# Nanobody substitutions against a Streptomyces DUF6415 protein

A lone tyrosine stood out among the charged and aliphatic side chains of the largely helical site studied here. It belonged to the target, a DUF6415 family natural product biosynthesis protein from Streptomyces, whose sequence may represent just one domain. Nothing was tested at the bench, so all structures and binding effects are model predictions.

Target sequence: MDWKQVYRSLDRLLGEDDHPQPTHIDHDAAEELAQRFRGAVMQLVHRGLRDDADRDPEAARLIALARELRDEELPSGAQQALGLLRRLGAVTVELVDRLESMGIIEGVSKC

Starting nanobody (VHH): QVQLVESGGGLVQPGRSLRLSCAASGYDIRYRELAWYRQAPGKQRELVASITILRDTNYADSVKGRFTISRDNGKNTVYLQMNSLKPEDTAVYYCNVRNSPYWGQGTQVTVSS

Predicted complex (target, then binder):
């Protein structure tokens, strides 16, 4: 899996210090991003549990949170949808980082 | 190669302020939670403040209302504004990227009359 796509997807949801965050997202774009993060979470959780990552308390916390956010229905309101997508995207990249630090996945430290 | 470089420490009188900086290279902090820790001589390292990817902050009780963590992702830098400094704040201050093994060398803060 190309984990760099997860980081690029999160970029679409974050602002910069001198640029405001997006305050609006098209419904189709929100669904597309949700599907990307949910697919990434599914693979990260599978690989993490296969390699006993949940022995590490932080990885266990991230896996639990990632599953919870993956399973939330995307809200119909734009602001609530952005809120969920930001939380889901954030936990997804945190899980990528944690699993990489544990040697379970490769290749994103420069992102 | 990831580097974290803390700066801004020094010797100050009680009640004064300092601003610490932690500049990162080889690593984009935009996608990471950042934290400041401190360690006084003979004590364990303790969490001082953290800031998430979404800019949610958390503080140790001993520094709430006096310290403020912030981030400038464009400069790849995290800050700790320390106001109303007390002698008890004397320590080496370290920044760390959560979920990674990278730590800075630390910057000494000494609060003494």

Residues were numbered sequentially along each chain, without an antibody numbering scheme. At the start, the binder's CDR1 lay against that tyrosine, Tyr7, and the target's Asp11, Leu14 and Asp97. CDR2 rested on target residues including Leu14 and Ala90, while CDR3 reached Glu58, Asp97 and Arg98. Each trial altered the binder and was compared with the parent sequence, meaning the best design up to that point.

## Arginine 98 to serine

Changing arginine 98 to serine in CDR3 gave a predicted loss. The arginine had formed a salt bridge with the target's Glu58, despite lying near its like-charged Arg61. Serine instead made hydrogen bonds to the target's Asp97 and Arg98, while the binder's Asn99 lost its contacts with the latter. The new bonds apparently did not make up for these changes, and the substitution was dropped.

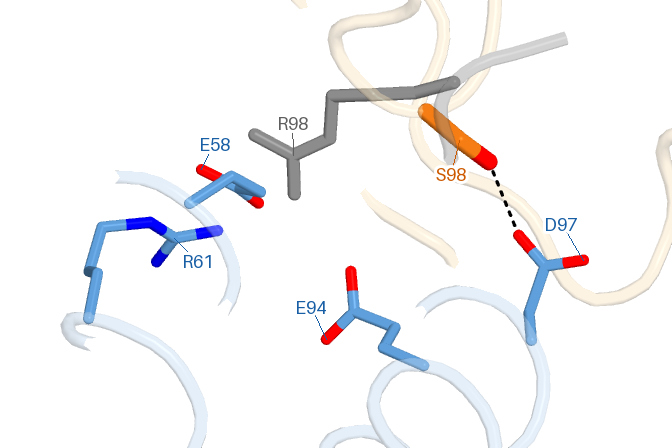
Arginine 98 to serine near the target's Glu58, Arg61 and Asp97, with the old side chain gray, the new one orange and target residues blue. These views use one predicted model apiece and draw its polar contacts as dashes; some don't hold up in repeat predictions, and the text doesn't count them.

## Glutamate 33 to proline

Glutamate 33 to proline, in CDR1, was superior by the score. The glutamate had placed a negative charge near the target's Glu94. Proline packed against that residue, and the binder's Asn99 gained a hydrogen bond to it, although Ile53 lost contact with it. Relief of repulsion and a stiffer loop may both have helped. Pro33 entered the parent sequence.

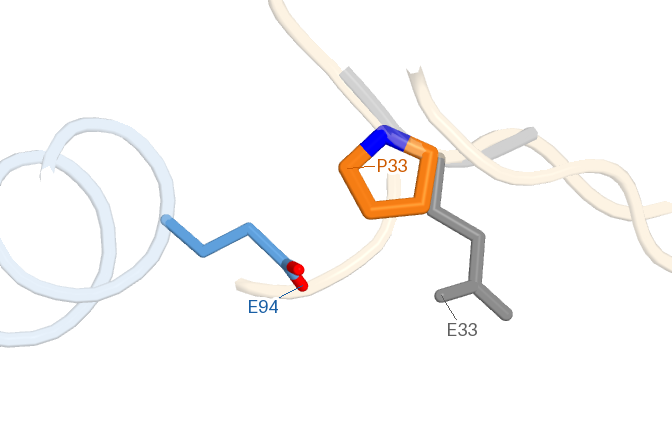
Glutamate 33 to proline beside the target's Glu94.

## Arginine 32 to lysine

A large predicted loss followed the substitution of arginine 32 to lysine in CDR1. Lysine preserved the packing and salt bridge with the target's Asp97, but lacked arginine's hydrogen bond to the backbone of the target's Cys111, and the pose shifted. Arginine's branched tip can engage several partners at once, which may explain why charge alone was insufficient. Arg32 stayed.

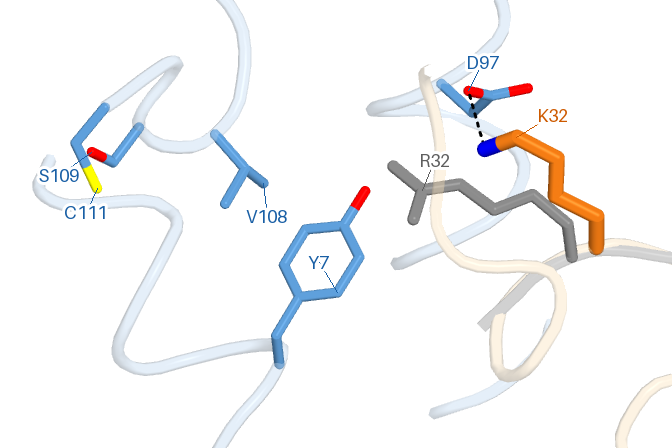
Arginine 32 to lysine with the target's Tyr7, Asp97 and Cys111.

## Glycine 26 to glutamine and leucine 54 to methionine

Together, glycine 26 to glutamine in CDR1 and leucine 54 to methionine in CDR2 were inferior by the score. Position 26 only grazed the target's tail with either residue. Leucine had packed against the target's Arg86, Arg87 and Ala90, whereas methionine kept only Arg86 and added Gln21. The binder's Arg30 also lost a salt bridge to the target's Glu16. Neither substitution could be blamed separately, and both were discarded.

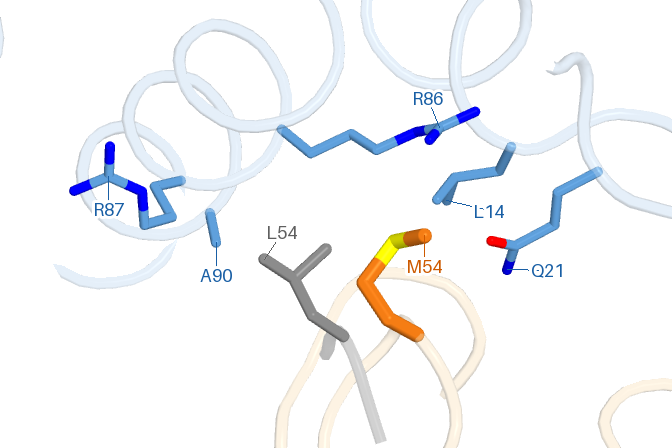
Leucine 54 to methionine among the target's Gln21, Arg86, Arg87 and Ala90.

## Proline 33 to valine

Proline 33 to valine produced a large predicted loss. Valine still packed against the target's Glu94, but the binder's Asn99 lost its hydrogen bond there and Tyr31 parted from the target's Cys111. Since both side chains are small and nonpolar, proline's restraint of the backbone was a plausible difference. Proline was retained.

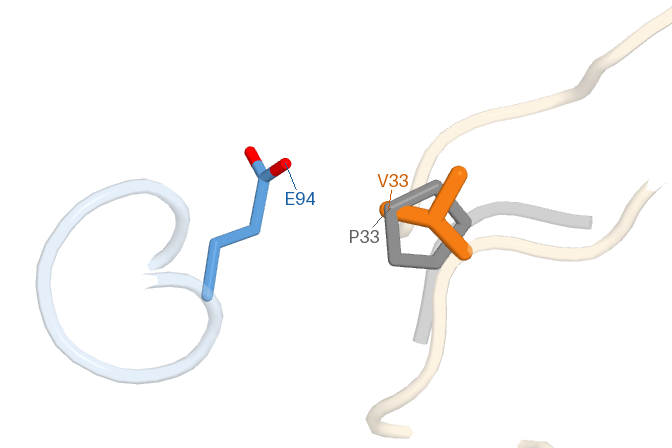
Proline 33 to valine next to the target's Glu94.

## Tyrosine 31 to lysine

With tyrosine 31 to lysine in CDR1, the design was far inferior by the score. Tyrosine had packed against the target's Tyr7, Asp11 and Cys111 and hydrogen-bonded to Asp11. The variant could not be placed reliably on the target, suggesting that a flexible, charged chain was a poor replacement for the broad ring. It was set aside.

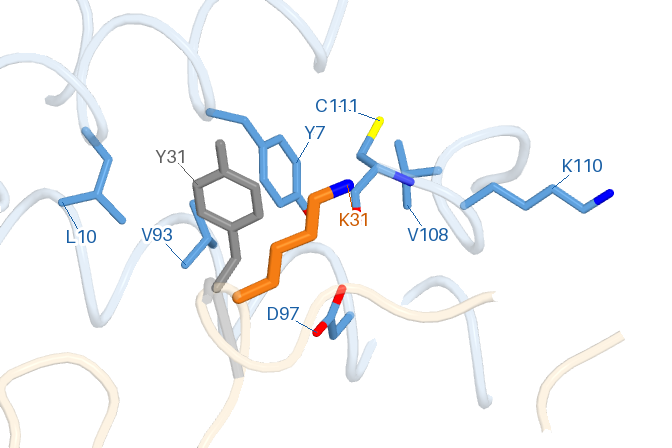
Tyrosine 31 to lysine, laid onto the earlier design's pose, near the target's Tyr7, Leu10 and Cys111.

## Serine 100 to threonine

Serine 100 to threonine in CDR3 brought a predicted gain. Serine had made no consistent contact, and threonine merely brushed the target's Asp97 and Ser101. The binder's Tyr31 and Arg32 even lost their contacts with the target's Cys111, so the interface offered no clear explanation. Thr100 was carried forward.

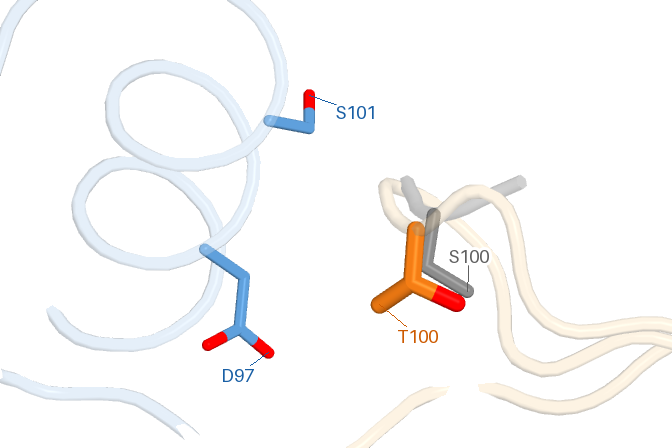
Serine 100 to threonine near the target's Asp97 and Ser101.

## Arginine 98 to serine with Pro33 and Thr100 in place

On the updated parent sequence, arginine 98 to serine caused a large predicted loss. This time neither side chain made lasting contact with the target, yet the binder's Ile53 lost its packing on Ala90 and its Asn99 lost the hydrogen bond to Glu94. The earlier salt bridge therefore could not be the whole reason for arginine's advantage; it may have supported the shape of CDR3. Arginine remained.

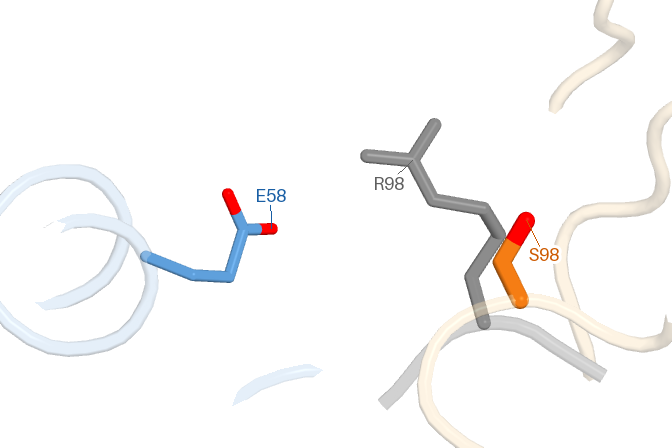
Arginine 98 to serine with the target's Glu58.

## Tyrosine 27 to glutamine

Tyrosine 27 to glutamine in CDR1 left the prediction essentially unchanged. Packing against the target's Lys110 gave way to a hydrogen bond with the backbone of its Ser109, and the binder's Arg32 regained its bond to the target's Cys111. The exchange seemed roughly even, and the parent sequence stood.

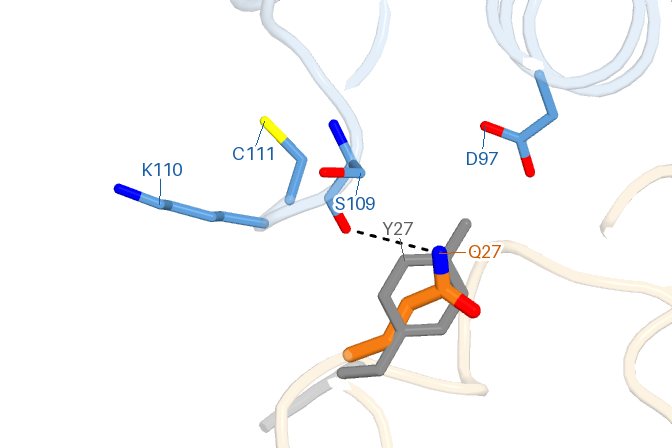
Tyrosine 27 to glutamine beside the target's Ser109, Lys110 and Cys111.

## Tyrosine 31 to asparagine and arginine 32 to asparagine

The pairing of tyrosine 31 to asparagine with arginine 32 to asparagine was far inferior by the score. It removed both the ring that lay on the target's Tyr7 and Asp11 and the charge that paired with its Asp97. No dependable pose emerged. Two short amides probably could not cover the same surface, though their separate effects were unresolved. Neither was kept.

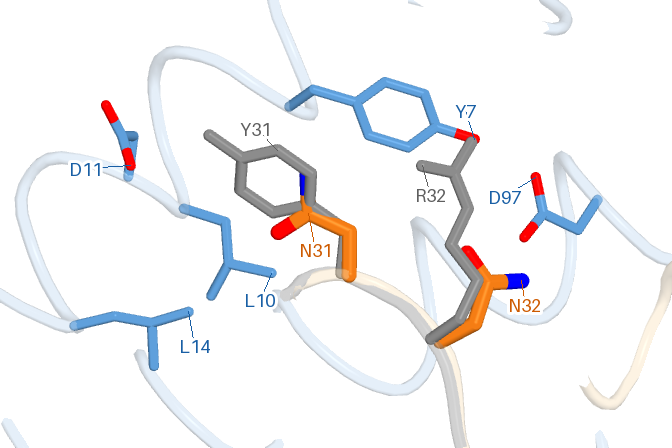
Tyrosine 31 and arginine 32 to asparagine, laid onto the earlier design's pose, with the target's Tyr7, Asp11 and Asp97.

## Proline 33 to tyrosine

Proline 33 to tyrosine led to a large predicted loss. Both residues packed against the target's Glu94, so the contacts did not explain it. As with valine, losing proline's backbone restraint was a possible cause, and Pro33 stayed.

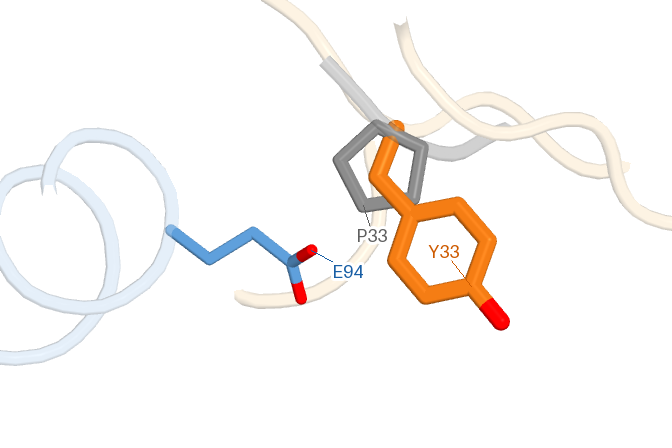
Proline 33 to tyrosine at the target's Glu94.

## Tyrosine 102 to glutamine

The trial of tyrosine 102 to glutamine in CDR3 ended in a large predicted loss. Neither residue consistently touched the target, but the binder's Asn99 lost its hydrogen bond to the target's Glu94 and its packing on the target's Arg98. An aromatic ring here may have helped position the loop. The substitution was rejected.

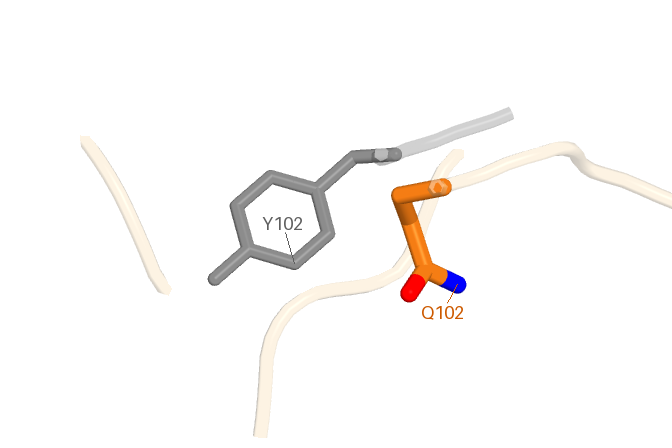
Tyrosine 102 to glutamine, with the old binder laid onto the new pose and no target residue close enough to draw.

## Tyrosine 27 to arginine and aspartate 28 to lysine

Tyrosine 27 to arginine and aspartate 28 to lysine, both in CDR1, were jointly superior by the score. Arginine traded tyrosine's packing on the target's Lys110 for a salt bridge with Glu100 and packing on Cys111. Lysine also packed against Cys111, which aspartate had only skimmed, and the binder's Tyr31 and Arg32 recovered their contacts with it. A more positive loop plausibly suited this acidic patch, although the credit could not be divided. Both joined the parent sequence.

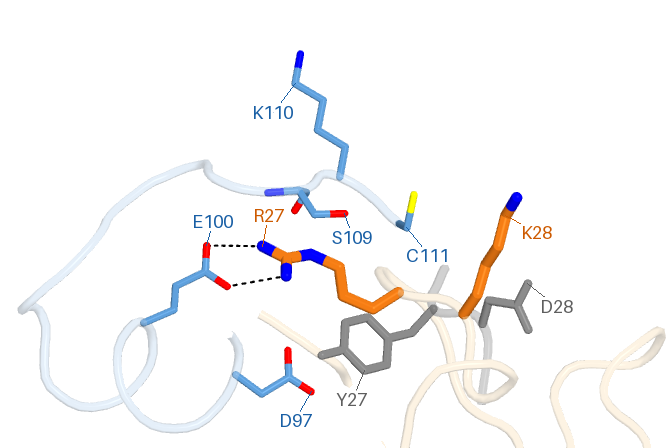
Tyrosine 27 to arginine and aspartate 28 to lysine near the target's Glu100, Lys110 and Cys111.

## Glycine 26 to leucine and isoleucine 53 to leucine

Combining glycine 26 to leucine in CDR1 with isoleucine 53 to leucine in CDR2 gave a large predicted loss. Position 26 had no regular contact before or after, and both residues at 53 packed against the target's Leu14 and Ala90. The contacts revealed neither the cause nor the responsible substitution, and the pair was abandoned.

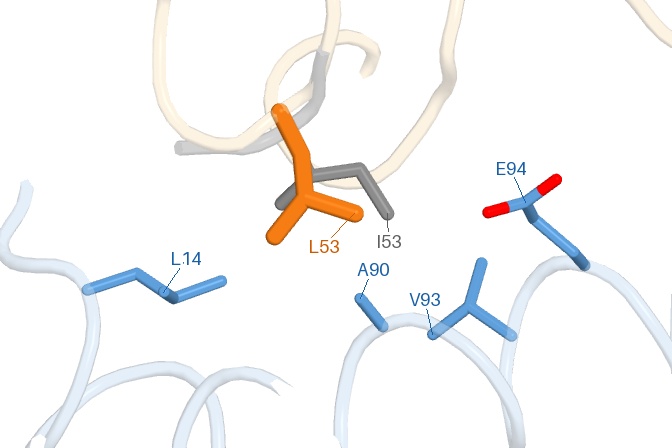
Isoleucine 53 to leucine with the target's Leu14 and Ala90.

## Tyrosine 31 to threonine

Tyrosine 31 to threonine proved far inferior by the score, and its pose was uncertain. Threonine offered a hydroxyl but presumably lacked the surface with which tyrosine had spanned the target's Tyr7, Asp11 and Cys111. It was not adopted.

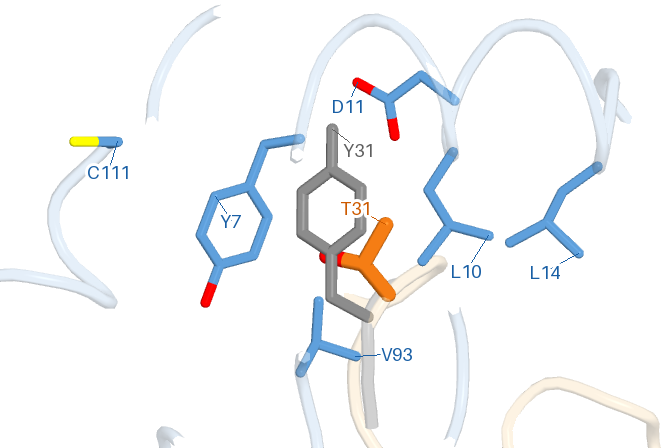
Tyrosine 31 to threonine among the target's Tyr7, Asp11 and Cys111.

## Tyrosine 31 to arginine

For tyrosine 31 to arginine, the result was a large predicted loss. Arginine reached the same three target residues as tyrosine, packing on Tyr7, forming a salt bridge with Asp11 and hydrogen-bonding to the Cys111 backbone. However, the binder's Arg27 and Lys28 lost their hold on the target's Glu100 and Cys111. The ring's shape apparently mattered more than charge pairing, and Tyr31 remained.

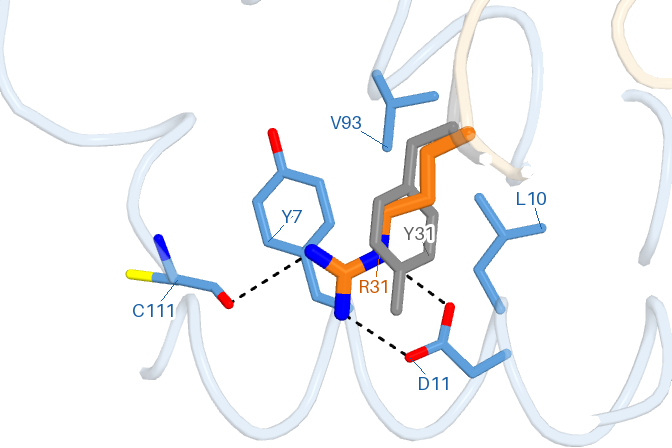
Tyrosine 31 to arginine with the target's Tyr7, Asp11 and Cys111.

## Threonine 100 to valine and tyrosine 102 to tryptophan

Threonine 100 to valine with tyrosine 102 to tryptophan, both in CDR3, scored about level with the parent sequence. The old residues had only grazed the target. Both new ones packed against its Asp97, and valine also met its Ser101, but the binder's Arg27 and Pro101 each lost a packing contact. The added packing brought no net predicted benefit, so neither was carried forward.

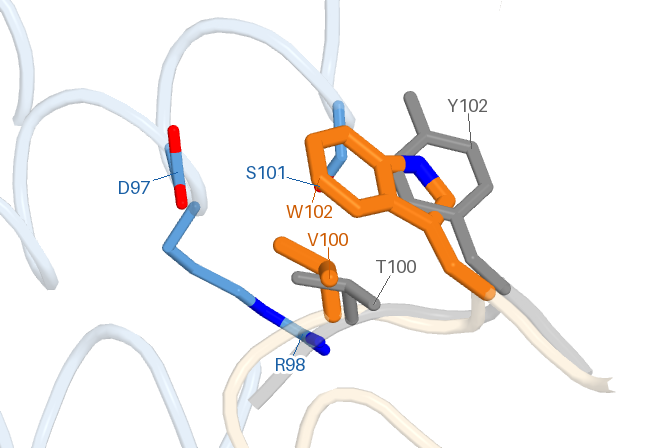
Threonine 100 to valine and tyrosine 102 to tryptophan near the target's Asp97, Arg98 and Ser101.

## Arginine 27 to isoleucine and asparagine 99 to arginine

A large predicted loss came with arginine 27 to isoleucine in CDR1 and asparagine 99 to arginine in CDR3. Isoleucine gave up the salt bridge to the target's Glu100 and scarcely reached its tail. At 99, a hydrogen bond to the target's Glu94 became a salt bridge, and packing moved from Leu62 to Glu58. Either substitution could have been responsible, and both were dropped.

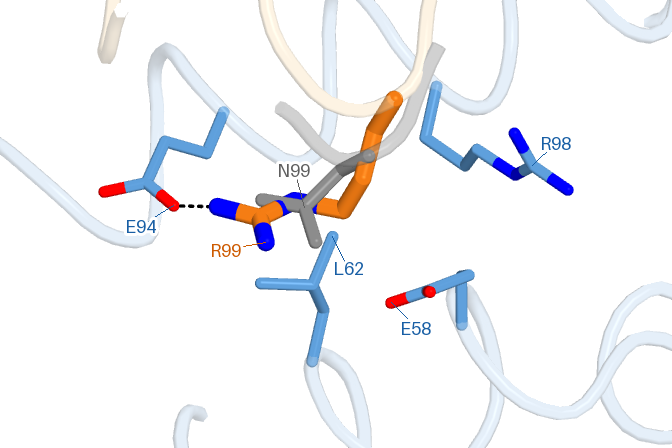
Asparagine 99 to arginine among the target's Glu58, Leu62, Glu94 and Arg98.

## Arginine 30 to serine

By the score, arginine 30 to serine in CDR1 was far inferior. Arginine had paired its charged tip with the target's Asp11 and packed against Leu14, whereas serine only brushed Leu14. Both length and charge seemed useful here, and Arg30 was retained.

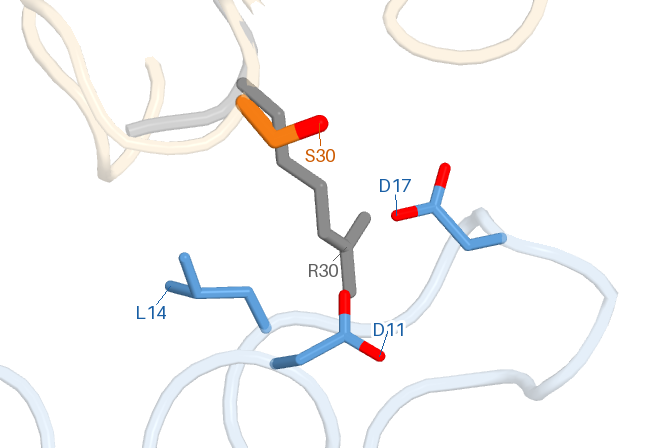
Arginine 30 to serine beside the target's Asp11, Leu14 and Asp17.

## The resulting design

The best design carried tyrosine 27 to arginine, aspartate 28 to lysine, glutamate 33 to proline and serine 100 to threonine. It was far superior to the start by the score, with a confidently modelled interface.

Final sequence: QVQLVESGGGLVQPGRSLRLSCAASGRKIRYRPLAWYRQAPGKQRELVASITILRDTNYADSVKGRFTISRDNGKNTVYLQMNSLKPEDTAVYYCNVRNTPYWGQGTQVTVSS

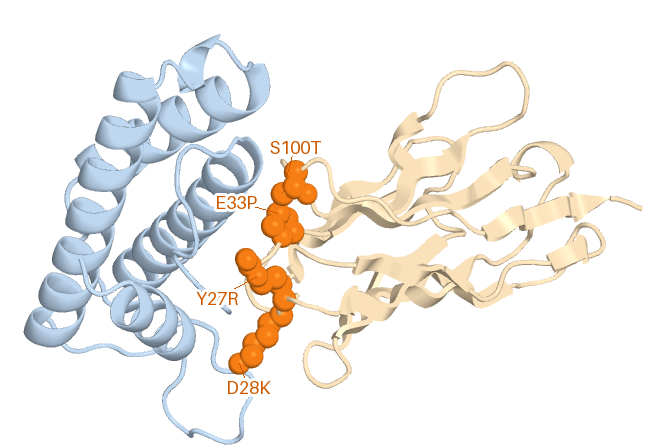
The whole final complex, with the target pale blue, the binder pale orange and side chains that differ from the start as orange spheres.

## What the target wanted from a binder

The predictions favored a positively charged CDR1 around a tyrosine. The binder's Tyr31 lay against the target's Tyr7, Asp11 and Cys111, while its arginines at 27, 30 and 32 paired with Glu100, Asp11 and Asp97, respectively. Lys28, introduced with Arg27, added packing on the target's Cys111, and proline was preferred at 33, opposite the target's Glu94.

In CDR2, the nonpolar Ile53 and Leu54 covered the target's Leu14, Ala90 and Arg86. In CDR3, the small polar Asn99 met the target's Leu62, Glu94 and Arg98. The predictions also favored threonine over serine at 100, and keeping the binder's Arg98 and an aromatic residue at 102 despite little direct contact.

They argued against placing an acid opposite the target's Glu94, replacing the binder's Tyr31 or Pro33, shortening its Arg30, or treating lysine as equivalent to its Arg32.